The target was a DUF4160 domain-containing protein from Pseudomonadota, possibly a single domain of it. The binding site combined a strand and adjoining loop with a helical surface, offering exposed backbone and a hydrophobic patch bordered by charged residues.

Target sequence: MHKNLSIPTIHRFANMTIRVNVPDHRPPHVHVVMSDLRDAFVDLATLAMTSRTLRASDITDALIWIEANRAYATQIFTECNP

Starting 77-residue minibinder: SLKEVIKIALLFIKVGVNNFGISEEDAKKAIEKVKNPGVSAREIYNIVYDLLEKYGLTKDFGIPLKAFKELVEREEQ

A model of the two together, with the target as the first chain:
């Protein structure tokens, strides 16, 4: 058996996913990707989102999940992007 | 449980500060009320709802807010 380590999805909603890209640059962050491929970056230190195409209201569920799971998301980012 | 209601209330308030423009002063006041001993699950929901309404955010939190209300209603049973 082999492991797939491409782009771990750390959580799924009906219309969006939360991902840790590998490789990726510091500071620690996650990506929220919509089913239509619009995306946002969420900083794991500040939990603030930035996006060219999305507003915070588009991803409120993801922002709540990330707030609740910041330590887990940071652990995954750090493990994948040493 | 009431601990879950408190946890979720604090998450909503923190997201509101970090991404939706809720002031830190208003957030601190809401957190103090949520953590006040003897506060009910319904009162906690109302504190969060009133804060979101003050900033015009009840629609922006729509689906998660509905889920939170359902949790609070289960806790009242």
């Amino acid at each position: 058996m082999h492991k797939n380590l491409s782009i771990p999805t750390i959580h799924r909603f009906a219309n969006m996913t939360i991902r840790v890209n590998v490789p990726d640059h510091r500071p620690p962050h996650v990506h929220v990707v919509m089913s239509d491929l619009r995306d946002a970056f969420v900083d794991l230190a500040t939990l603030a989102m930035t996006s060219r195409t999305l507003r915070a209201s588009d991803i409120t569920d993801a922002l709540i999940w990330i707030e609740a799971n910041r330590a887990y998301a940071t652990q995954i980012f750090t493990e994948c992007n040493p | 449980s009431l601990k879950e209601v408190i946890k979720i209330a604090l998450l909503f308030i923190k997201v509101g500060v970090n991404n939706f423009g809720i002031s830190e002063e208003d957030a601190k006041k809401a957190i103090e009320k949520v953590k006040n001993p003897g506060v009910s699950a319904r009162e906690i929901y109302n504190i969060v709802y009133d804060l979101l309404e003050k900033y015009g955010l009840t629609k922006d939190f729509g689906i998660p807010l509905k889920a939170f209300k359902e949790l609070v209603e289960r806790e009242e049973q």

The binder used helices 1 and 4 to cover target L47, L63, I64 and their neighbors. Each variant was compared with its parent, the best design up to that point. All structures and outcomes were computed, and none was tested experimentally.

## Variant 1

N19E with I63Y was strongly disfavored by the calculation, which could not place the binder reliably. Binder N19 had hydrogen-bonded to the backbone of target L47 and M49, while binder I63 only grazed target D61. Glutamate lacks asparagine's donor group, a possible cause, but the changes were not separated.

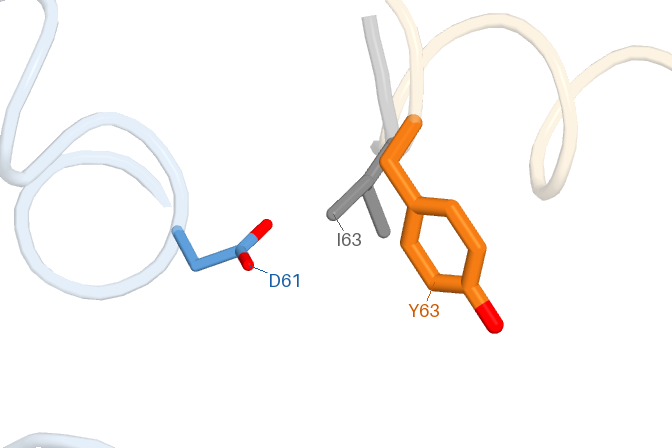
I63Y near target D61, with the variant overlaid on the parent's pose (old side chain gray, new orange, target residues blue). Throughout, dashed lines are the polar contacts of just the one model drawn; the text follows the consensus of the predictions, so the two can differ.

## Variant 2

Combining N18V and F61L gave a much weaker predicted binder with no dependable pose. Binder N18 had packed against target L47 and hydrogen-bonded to E67, and binder F61 had covered target T60 and I64. This variant alone could not show which change mattered.

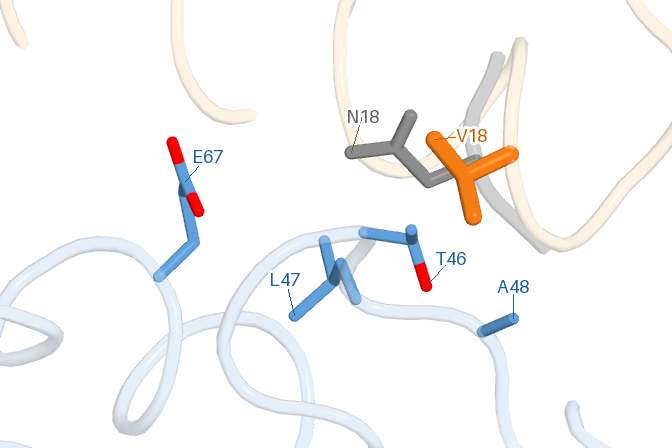
N18V with target T46, L47, A48 and E67.

## Variant 3

The calculation heavily disfavored N19V with P64L, leaving the binding mode uncertain. Valine cannot make the side-chain hydrogen bonds of binder N19, and leucine added bulk where binder P64 had met target D61 and I64. Either could have contributed.

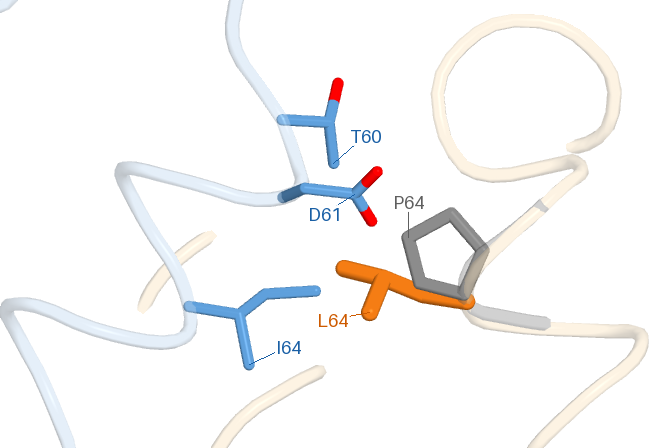
P64L overlaid on the parent's pose, with target T60, D61 and I64.

## Variant 4

F12K was expected to be a far weaker binder, and no reliable complex emerged. Binder F12 had rested on target I64, a hydrophobic partner that probably suited a charged lysine poorly.

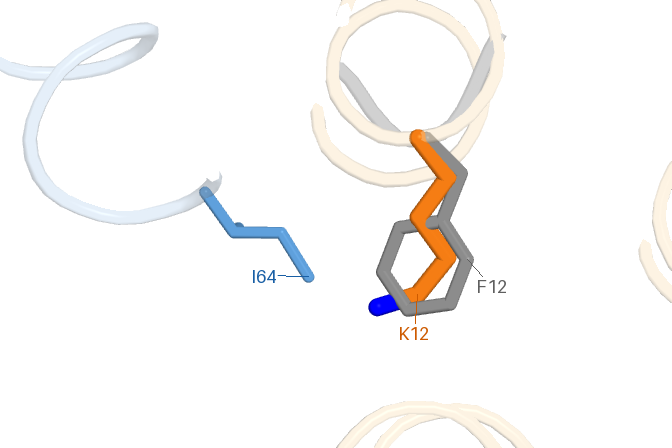
F12K overlaid on the parent's pose, with target I64.

## Variant 5

D60P was disfavored by the calculation. Binder D60, in helix 4, had contacted target S57 and made a backbone hydrogen bond to target T60. The binder adopted a different pose, with proline just brushing target E67. Proline lacks a backbone NH and may have disturbed the local geometry.

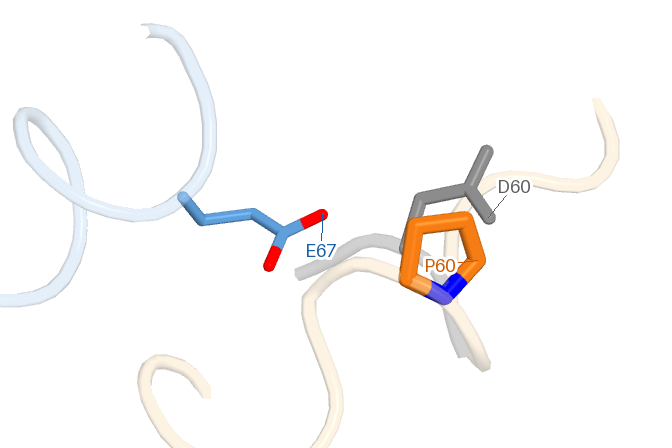
D60P with target E67, the parent overlaid on the new pose.

## Variant 6

N18V alone was expected to be a stronger binder and became the parent. Valine gave up the hydrogen bond to target E67, kept the contact with L47 and reached A48. Binder V15 also traded target E67 for L47. Nonpolar packing on the strand apparently outweighed the lost bond, which pointed to F61L, alone or in combination, as the liability in variant 2.

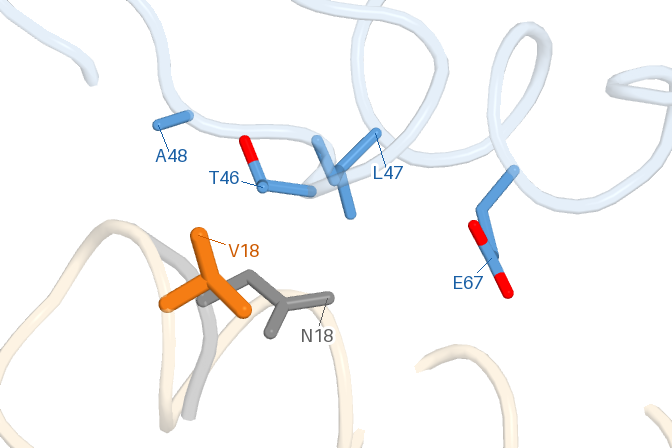
N18V with target T46, L47, A48 and E67.

## Variant 7

With F61W, predicted binding weakened. Tryptophan still covered target T60 and I64, and binder L11 and F20 gained contacts with target I64 and L63, respectively. However, binder D60 lost its backbone bond to target T60, and binder P64 left target D61. The larger ring may have displaced helix 4.

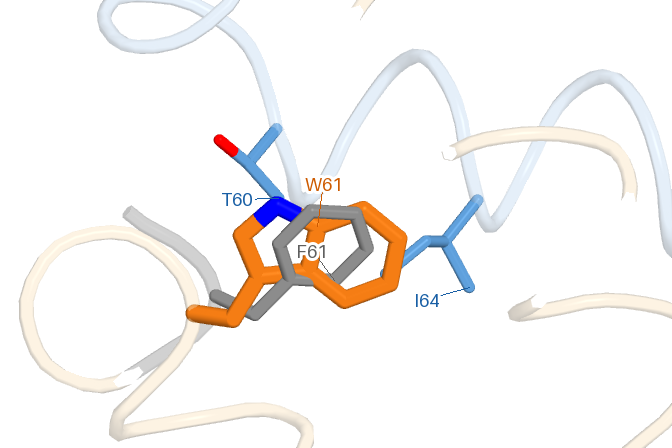
F61W with target T60 and I64.

## Variant 8

The calculation disfavored K14R with F20L. Arginine preserved binder K14's salt bridge to target E67, hydrogen-bonded to the backbone of target A45 and T46, and reached L47, but lay near the positively charged R70. Leucine kept binder F20's contacts with target A56 and S57 but lost T60. Charge repulsion and reduced packing were both plausible causes.

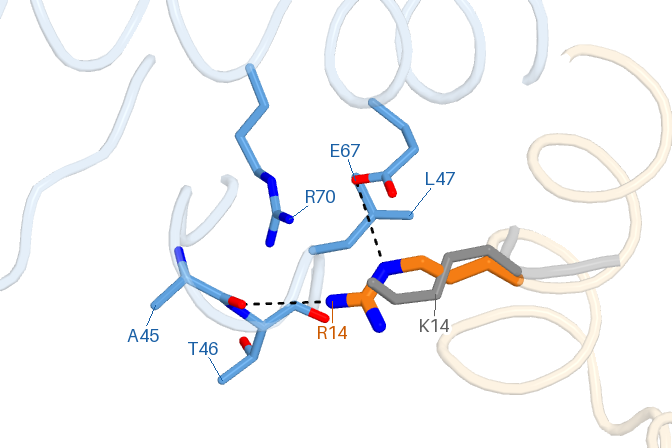
K14R with target A45, T46, L47, E67 and R70.

## Variant 9

K14L produced a much weaker predicted binder whose placement was unresolved. Binder K14 had lain against target E67 and formed a salt bridge with it. Leucine cannot pair with a carboxylate, so this edge of the site probably preferred a charged partner.

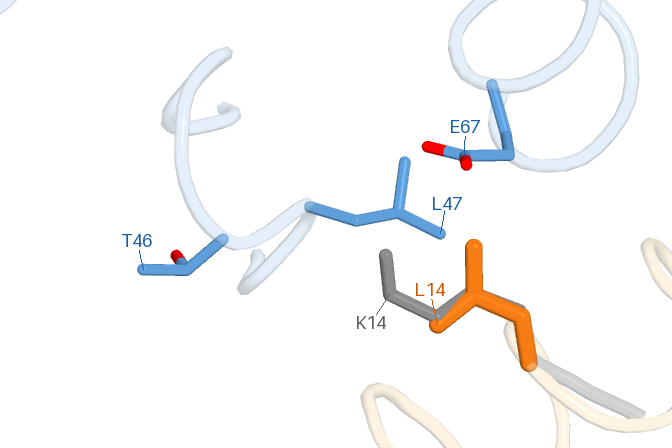
K14L overlaid on the parent's pose, with target T46, L47 and E67.

## Variant 10

N19Y was sharply disfavored, with no trustworthy pose. Binder N19 had bonded to the target's L47 and M49 backbone while nestling against M49 and L63. Tyrosine was probably too large to reproduce this arrangement. Together with variants 1 and 3, this suggested a need for a compact amide.

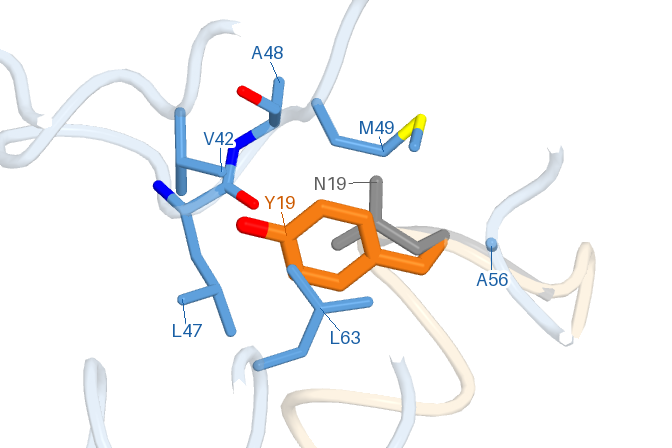
N19Y overlaid on the parent's pose, with target V42, L47, A48, M49, A56 and L63.

## Variant 11

F12L was expected to be a weaker binder. Leucine still touched target I64, so the contacts did not explain the decline. The penalty was milder than for lysine, consistent with a preference for a large hydrophobic group.

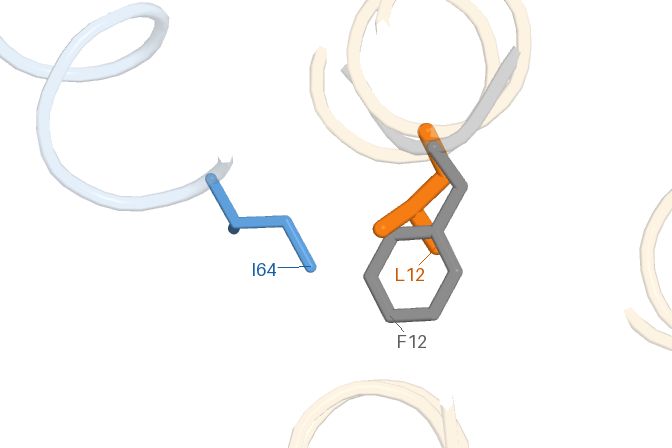
F12L with target I64.

## Variant 12

V15E was strongly disfavored by the calculation, and no convincing complex formed. Binder V15 had sat among target L47, L63 and I64. Burying a carboxylate in this hydrophobic patch would probably be costly.

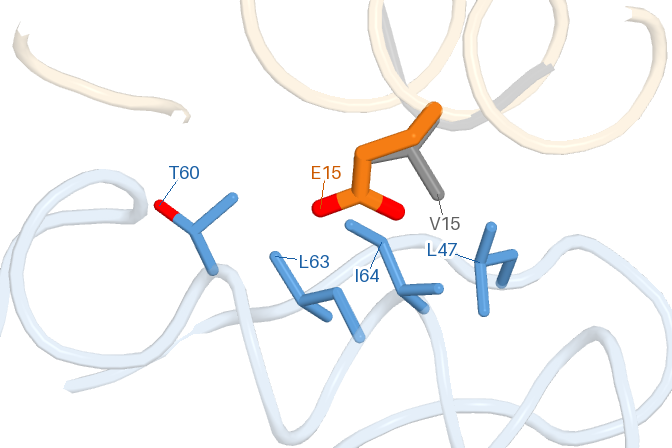
V15E overlaid on the parent's pose, with target L47, T60, L63 and I64.

## Variant 13

The calculation favored I63S, which was carried forward. Binder residue 63 barely reached target D61 either before or after, so the contacts offered no explanation. A small polar residue may simply have suited this acidic rim better.

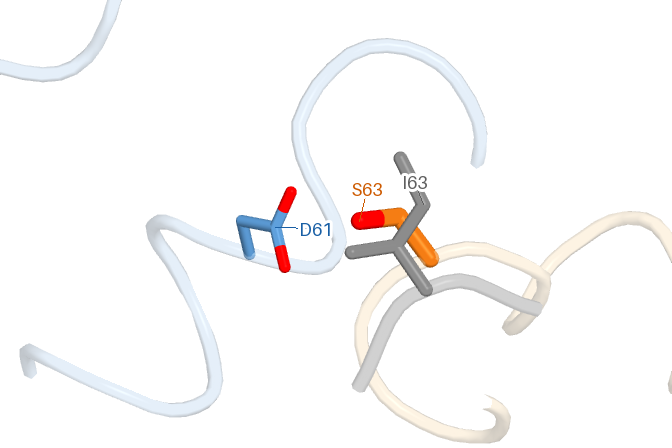
I63S with target D61.

## Variant 14

K14Q with F61Q was expected to be a far weaker binder. In this parent, binder K14 lay against target E67 and near R70, and binder F61 covered target T60 and I64. The pose changed, and neither glutamine held a consistent target contact. The lost charge and the lost ring could each have been responsible.

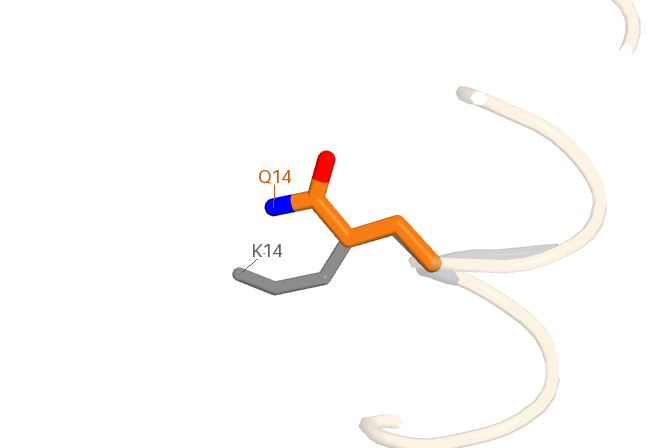
K14Q with the parent overlaid on the new pose, where no target residue was close enough to draw.

## Variant 15

L11F left predicted binding essentially unchanged and was not retained. Phenylalanine contacted target E67 and A68 as leucine had, suggesting room for either. Binder S63 gained a hydrogen bond to target D61 without an overall benefit.

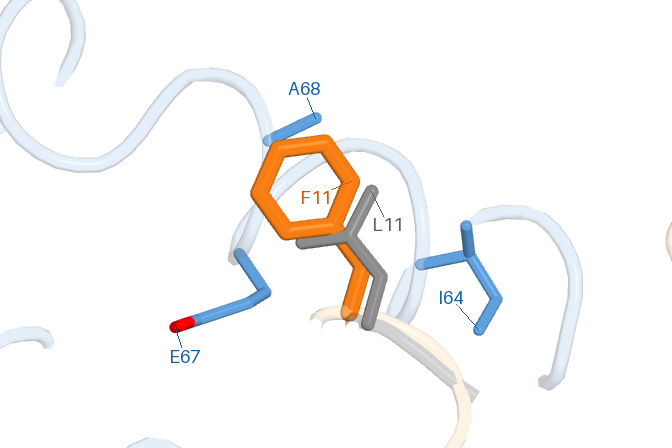
L11F with target I64, E67 and A68.

## Variant 16

P64A with A67S was favored by the calculation, and both changes were kept. Alanine only skimmed target D61 and I64, where proline had packed, and binder residue 67 had no persistent target contact in either form. Binder S63 gained a hydrogen bond to target D61, although that bond had accompanied no improvement in variant 15. Removing proline may have relaxed helix 4, but neither change was tested alone.

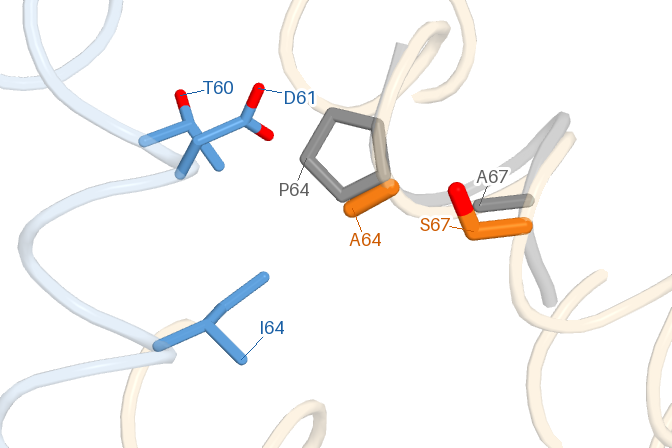
P64A and A67S with target T60, D61 and I64.

## Final design and target preferences

Variant 16 was the best design, carrying N18V, I63S, P64A and A67S. It had a confidently modelled interface and was expected to be a much stronger binder than the starting design.

Final sequence: SLKEVIKIALLFIKVGVVNFGISEEDAKKAIEKVKNPGVSAREIYNIVYDLLEKYGLTKDFGSALKSFKELVEREEQ

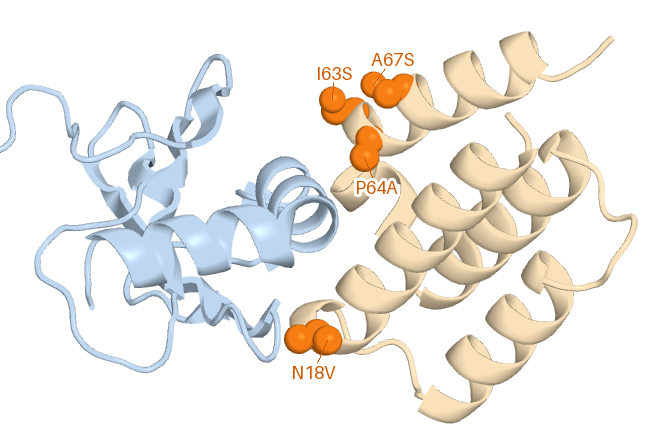
The final complex, with the target pale blue, the binder pale orange and side chains that differ from the start as orange spheres.

The predictions favored hydrophobic coverage of target L47, L63 and I64, with valine at binder positions 15 and 18 and phenylalanine at 12 and 61. Binder F20 extended this surface over target A56, S57 and T60, though it was never changed alone. Binder position 11 accepted leucine or phenylalanine.

The favored polar partners were binder N19 for the backbone of target L47 and M49, K14 beside target E67, D60 with its backbone bond to target T60, and S63 beside target D61. Binder A64 and S67 were supported only as a pair. The calculations argued against charge at binder positions 12 and 15, leucine at 14, proline at 60, replacing N19, and either shrinking or enlarging F61.